Mutating an antibody Fv against a DUF2555 protein

The surface this antibody covers is a set of exposed aromatic and aliphatic side chains on short helices, bordered by polar, largely acidic loops. It belongs to a DUF2555 domain-containing protein from Prochlorococcus. Every structure and every statement about binding here is a computational prediction, not a measurement.

Target: MKFISENQISAELVNSFDEEMTIELAKRLEEDNYNTPFDGLKDWHLLRALAINRPELTTNYIHLLDQEPFDEN

Starting Fv: VH: QVQLVESGGGLVKPGGSLRLSCAASGFTLGDAWTSWVRQAPGKGLEWVGRINKKKNGGTTDYAAPVKGRFTFSRDDSKNTLYLQMSSLKTEDTALYYCTTQSFKPGRPPVIKNYWGQGTLVTVSS VL: DIQMTQSPSSLSASVGDRVTITCRASQSIDQGLNWYQQKPGKAPKFLIYAASILAGGVPSRFRGSGSGTDFTLTISSLQPEDFATYYCQQIPTVRWTFGQGTKVEIK

Co-folded model of the target and the binder:
Amino acid sequence: MKFISENQISAELVNSFDEEMTIELAKRLEEDNYNTPFDGLKDWHLLRALAINRPELTTNYIHLLDQEPFDEN
Amino acid sequence: QVQLVESGGGLVKPGGSLRLSCAASGFTLGDAWTSWVRQAPGKGLEWVGRINKKKNGGTTDYAAPVKGRFTFSRDDSKNTLYLQMSSLKTEDTALYYCTTQSFKPGRPPVIKNYWGQGTLVTVSS
Amino acid sequence: DIQMTQSPSSLSASVGDRVTITCRASQSIDQGLNWYQQKPGKAPKFLIYAASILAGGVPSRFRGSGSGTDFTLTISSLQPEDFATYYCQQIPTVRWTFGQGTKVEIK
């Protein structure tokens, strides 16, 4: 996994996703049990790339991109 | 306002012990990864170790030079991380910083990093 | 552990200069690199994370780039407040390592 932002996520990776992989991605973001903040950042950008390029996979997970920022409350 | 305040530094002889504190305000310490980073006088930054988020079990990891001598613990009721140091050596002399990282998956996603101002530990005969 | 090597160790520059600092990792860290700015007597300040993303409140004259083993911090037009020591840090592993630092001094 080499991607931190949308412009670094390959079309090959996005096109390789299926429903099961997307469910697991969403689960990781929802549980937020990452070992480093970096892993969370990578998953967020991957879900956003899927939402743009494969919206049929992400209909039920868009809310995970809009979570409230930690320090603003 | 987010703030980290280290305390407990001082002068200690080799072989001695010290307990450092890192008190956090403006956020919940157990929601972040918290590390100790030290800086010897005139030198660069050196990672000492990390305590994981509460939801990740609060597991700890230590740098090789301090493993077995330094122990982290977190008191959630006081929002404070402790660094228990034992068997101190002169090479442990440094300014000890407490620093946190957290991930917030908003739009845009953000990694937050905060630092205290440090507490000085001097290990000298 | 992953070793981080910064270059140069120090440099002298004038206000308005373009400054470039490099950081090399002993093995690939993808984009897992932070940059910090530290002024004398102060704690490090979070500057850039994930190789290229500016931390909050950091001026756009700062730019990070690179992936894998070779990374660059560029200041496009040096300002008086930018004279400081800069550190890179790898973060993909729990066991953080820092570069030795690059001191940017007034010419």

Numbering runs sequentially along each chain. Antibody residues are marked heavy or light, and unmarked residues belong to the target.

In the starting design, which is the first lead, heavy CDR-H3 lies across P37, L41 and W44 and reaches the loop around Q67. Heavy W33 and CDR-H2 meet E31 to P37, while the light chain covers F38 and the target's N-terminus.

The first mutant combines heavy S102K, F103Q and R107K in CDR-H3. The serine grazes P37 and F70, the phenylalanine packs against P37, G40, L41 and W44, and the arginine pairs with D66. The predicted call: far worse. No reliable pose emerges. Replacing a central aromatic ring with a polar amide is a plausible cause, though the mutations are not tested separately.

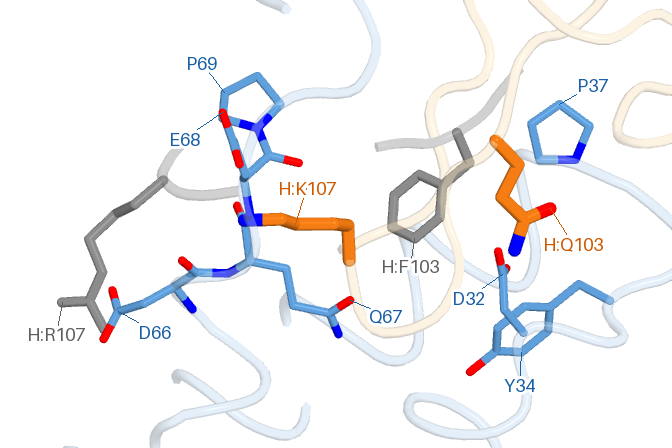
Heavy R107K and F103Q, overlaid on the earlier pose near P37 and D66, with old side chains gray, new ones orange and target residues blue. The close-ups each come from a single predicted structure, whose polar contacts are dashed; some don't hold up in repeat predictions, and the text doesn't count them.

Heavy P109G is paired with light Y49W. The proline rests on L41, W44 and H45, and the framework tyrosine on L41. Following these mutations, the antibody is predicted to bind more weakly, and its placement is uncertain. Glycine may loosen the loop, or tryptophan may crowd L41.

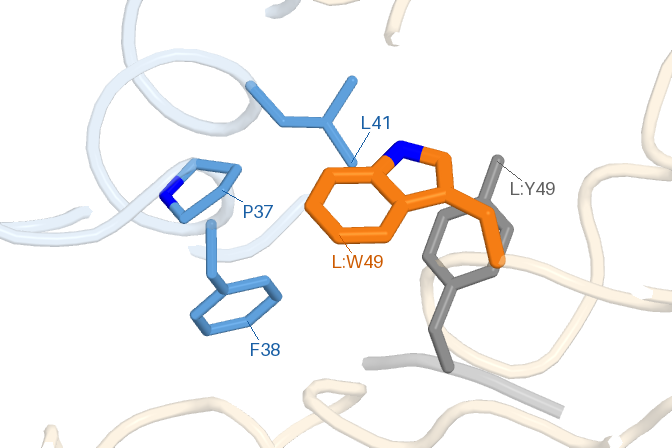
Light Y49W beside P37, F38 and L41.

Next come heavy Q101T, heavy S102T and light P92A, at positions that respectively pack on P37, graze P37 and F70, and pack on F38. This variant is predicted to bind about as well, so the lead stays. The threonines lie against P37 and F70, and the alanine only brushes T36. New hydrogen bonds to N33, Y34 and N35 may offset lost contacts with F38, W44 and Q67.

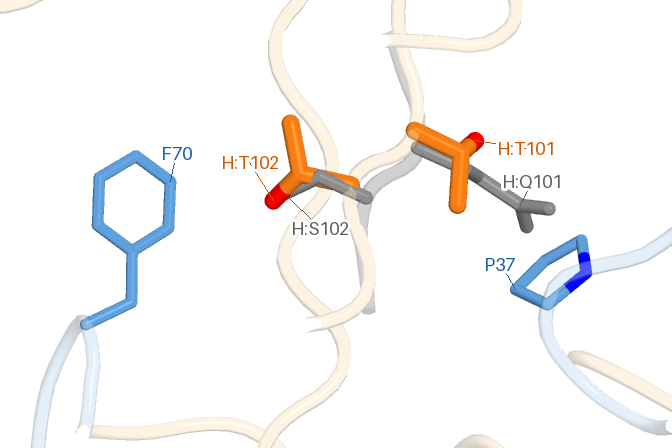
Heavy S102T and Q101T with P37 and F70.

Light I91F alters a CDR-L3 residue that packs against F38. The predicted call: better. The phenylalanine reaches both P37 and F38, probably because a broad, flat ring covers these neighboring nonpolar rings more fully than isoleucine does. This mutant becomes the current lead.

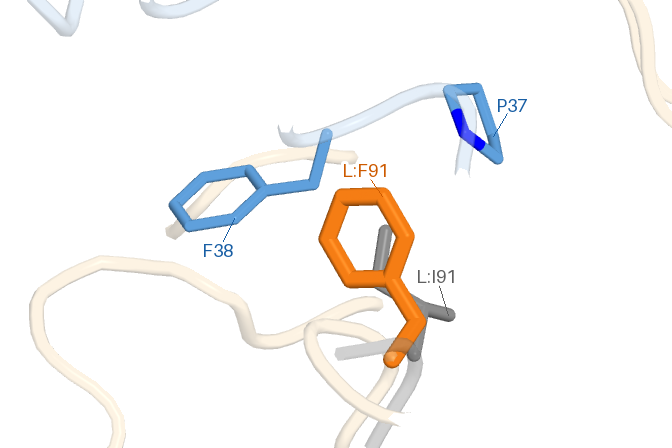
Light I91F with P37 and F38.

Heavy R107Y and P109K replace the arginine paired with D66 and the proline on L41, W44 and H45. Following this pair, predicted binding is about as strong as before, and neither is kept. The tyrosine just reaches L65, and the lysine finds no lasting partner. Heavy F103 gains packing against L29, Y34 and W44, which may compensate.

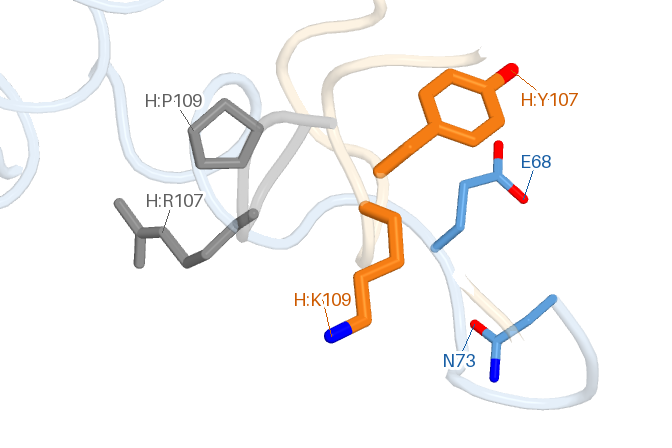
Heavy R107Y and P109K near E68 and N73, with the old binder overlaid on the new pose.

Heavy P105E, G106V and P109L all fall in CDR-H3, where the original residues pack on Q67, hydrogen-bond through the backbone to W44, and cover L41, W44 and H45, respectively. The variant is predicted to bind far worse, with no dependable pose. Removing two prolines and a glycine together probably disturbs the loop's shape.

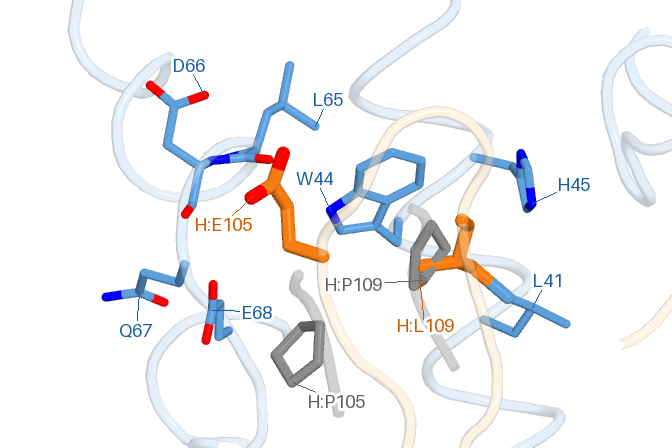
Heavy P105E and P109L among L41, W44, H45 and L65 to E68.

Light G32F changes a CDR-L1 glycine that lightly touches F38. The predicted call: far worse. The new ring packs on I4 and K42, and heavy I111 gains contact with F38, but light P92 loses it. The added bulk seems to disturb the fit around F38, so new contacts need not mean a better interface.

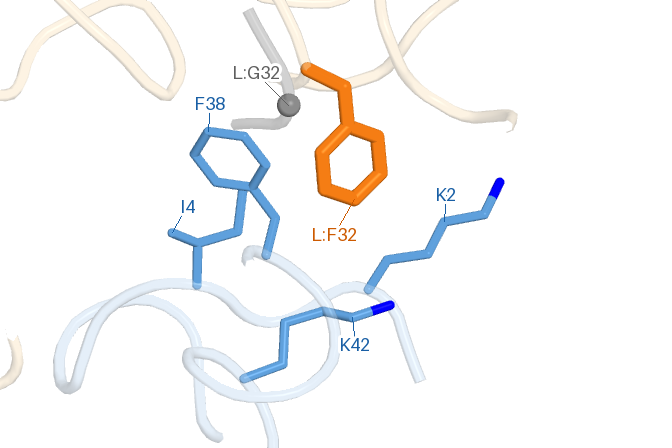
Light G32F with K2, I4, F38 and K42.

Heavy Q101T returns alongside light Q31I and W96S. The glutamines pack on P37 and I4, respectively, and the tryptophan has no consistent target contact. Following these mutations, the antibody is expected to bind far more weakly and has no convincing pose. Since heavy Q101T was tolerated earlier, suspicion falls on the light chain, where the tryptophan may support the pairing of the two domains.

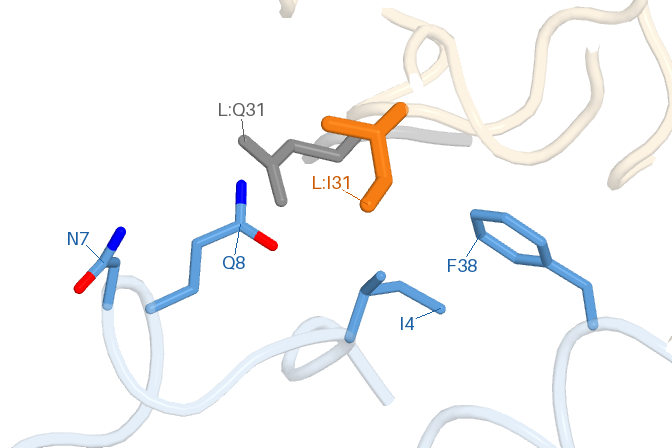
Light Q31I with I4, N7, Q8 and F38.

Heavy P109L is now made alone, replacing the proline on L41, W44 and H45. The variant is predicted to bind far worse. The pose shifts, and leucine packs on W44 and Q67 while its backbone bonds to E68. Because lysine was tolerated here alongside heavy R107Y, the trouble may be leucine favoring a different fit more than the loss of proline itself.

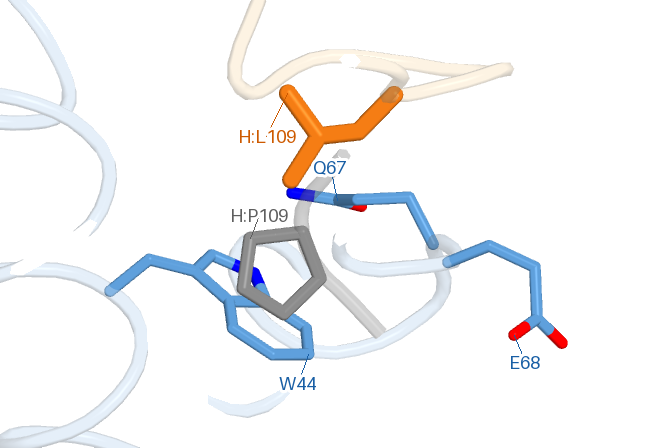
Heavy P109L with W44, Q67 and E68, with the old binder overlaid on the new pose.

Light Q31K and I53T, in CDR-L1 and CDR-L2, replace two residues that pack on I4. The predicted call: better, and both enter the current lead. The lysine skims N7, Q8 and F38, and the threonine makes no persistent contact. Elsewhere, heavy G106 gains a backbone bond to Q67, while heavy R107 comes near the similarly charged R48. These contacts do not clearly explain the gain, although a positive charge may suit this acidic target.

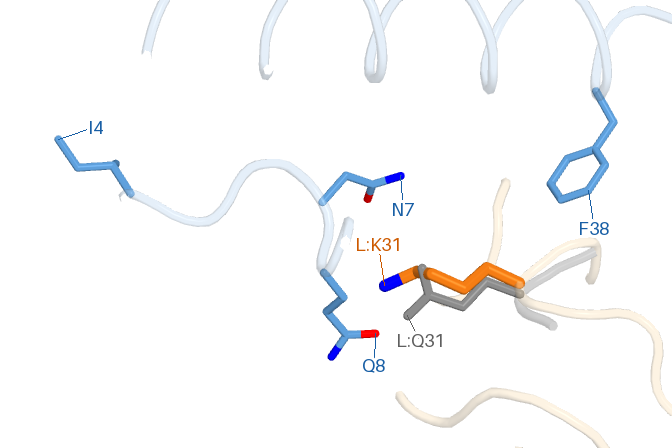
Light Q31K with I4, N7, Q8 and F38.

Heavy Q101D is combined with heavy P105A. The glutamine packs on P37, while the proline packs on Q67 and P69 and makes backbone bonds to W44 and Q67. Following this pair, modelled binding is weaker. Both new residues make only glancing contacts, and heavy G106 loses its bond to Q67. A carboxylate beside nonpolar P37 may be costly to desolvate.

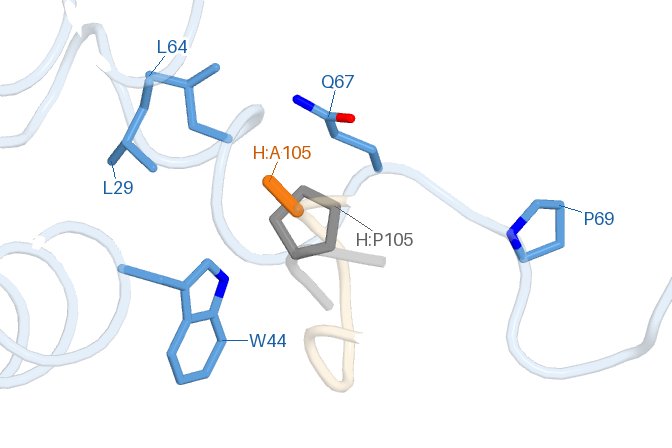
Heavy P105A with L29, W44, L64, Q67 and P69.

Heavy G106V replaces a glycine whose backbone bonds to W44 and Q67. The variant is predicted to bind worse. Valine keeps the W44 bond and packs on E68, but loses the Q67 bond. The bond from heavy P105 to W44 and a salt bridge from light D30 to K42 also disappear. This turn probably needs a backbone geometry that branched valine adopts poorly.

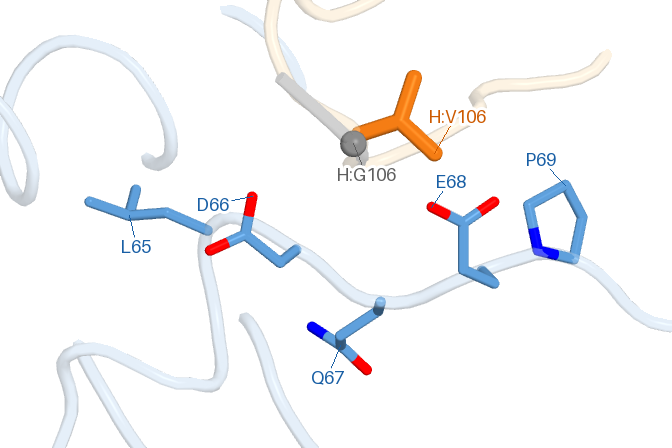
Heavy G106V beside L65 to P69.

Heavy P105A is next made alone, at the proline contacting W44, Q67 and P69. The predicted call: no real difference, so it is not adopted. Alanine retains the packing and backbone bond with Q67, though heavy G106 loses its own bond there. The ring appears dispensable, which points to heavy Q101D as the likelier liability in the earlier pair.

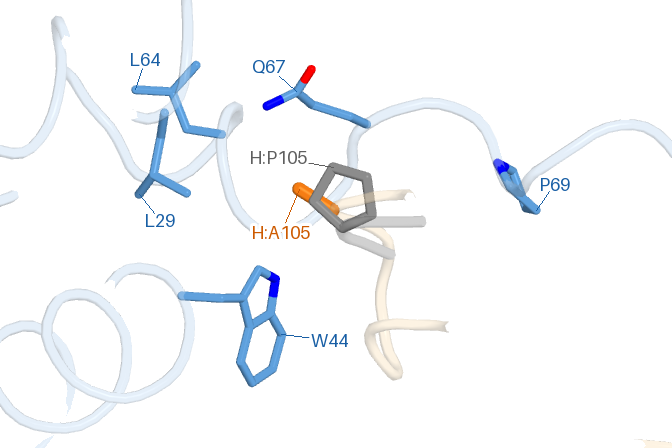
Heavy P105A alone, with L29, W44, L64, Q67 and P69.

Heavy S102D changes a serine with no stable target contact in the current lead. Following this mutation, predicted binding is about the same, and the lead stands. Aspartate only grazes P37. CDR-H3 gains contacts with L41, Q67 and F70, while CDR-H2 loses some with D32 and N33, and the two effects may cancel.

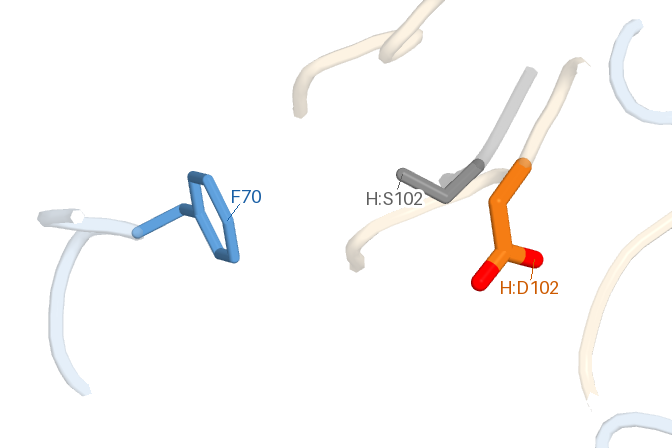
Heavy S102D near F70.

Heavy I111R and light G32R replace an isoleucine packed on P37 and the glycine next to F38. The variant is predicted to bind far worse, and no trustworthy pose is found. Either long, charged side chain could disrupt this nonpolar patch, and phenylalanine has already suggested that light position 32 has little room.

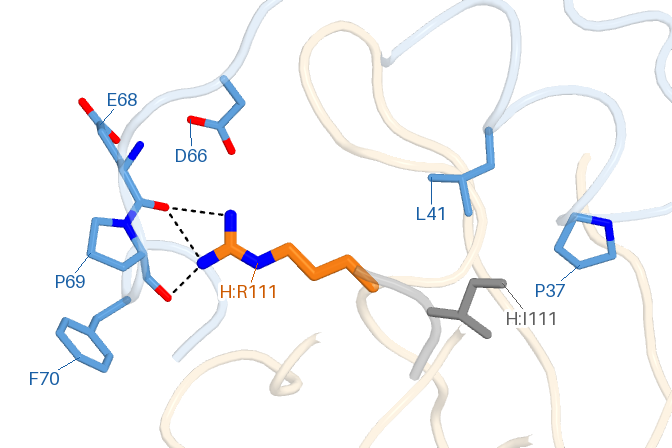
Heavy I111R with P37, L41, D66 and E68 to F70.

Heavy S102T, P105A and R107N are made together. The serine has no regular partner, and the proline contacts W44, Q67 and P69. The arginine packs on W44 and L65 and pairs with D66, but lies near R48. The predicted call: better, making this the current lead. Threonine remains unengaged, alanine holds Q67, and asparagine packs on W44 and D66. Relief of repulsion from R48 may outweigh the lost salt bridge, but the gain cannot be assigned to one mutation.

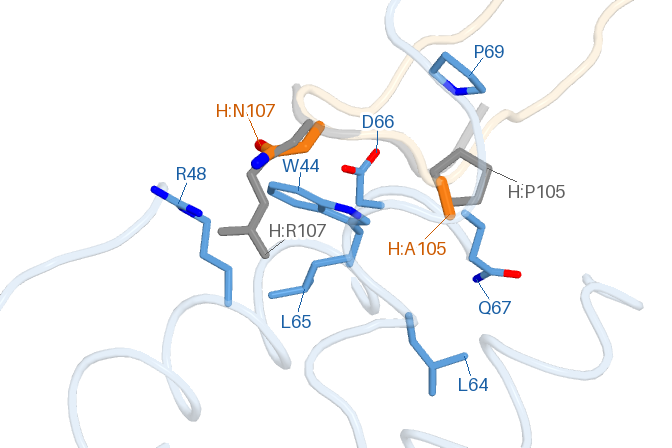
Heavy P105A and R107N with W44, R48, D66 and Q67.

This lead is the best design overall and is predicted to bind far better than the start, with a confidently modelled interface. It carries heavy S102T, P105A and R107N and light Q31K, I53T and I91F.

Final Fv: VH: QVQLVESGGGLVKPGGSLRLSCAASGFTLGDAWTSWVRQAPGKGLEWVGRINKKKNGGTTDYAAPVKGRFTFSRDDSKNTLYLQMSSLKTEDTALYYCTTQTFKAGNPPVIKNYWGQGTLVTVSS VL: DIQMTQSPSSLSASVGDRVTITCRASQSIDKGLNWYQQKPGKAPKFLIYAASTLAGGVPSRFRGSGSGTDFTLTISSLQPEDFATYYCQQFPTVRWTFGQGTKVEIK

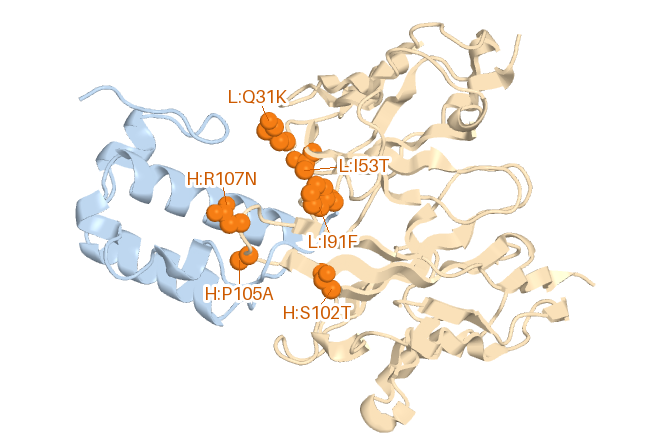
The final complex, with the target pale blue, the antibody pale orange and side chains that differ from the start as orange spheres.

The predictions favor close nonpolar cover of P37, F38, L41 and W44, supplied by aromatic rings at heavy 33, heavy 103 and light 91, with heavy P109, heavy I111 and light P92 alongside. Around this core, they favor polar CDR-H2 side chains bonding to the stretch from E31 to N35, and a CDR-H3 turn whose backbone meets W44 and Q67, with glycine at heavy 106. Heavy 102 accepts small polar residues and heavy 105 accepts alanine. Neither the salt bridge to D66 nor packing on I4 from light 31 and 53 appears necessary. The predictions disfavor bulk at light 32, valine at heavy 106 and leucine at heavy 109 and, less certainly, charged replacements at heavy 101 and 111 or loss of the ring at heavy 103.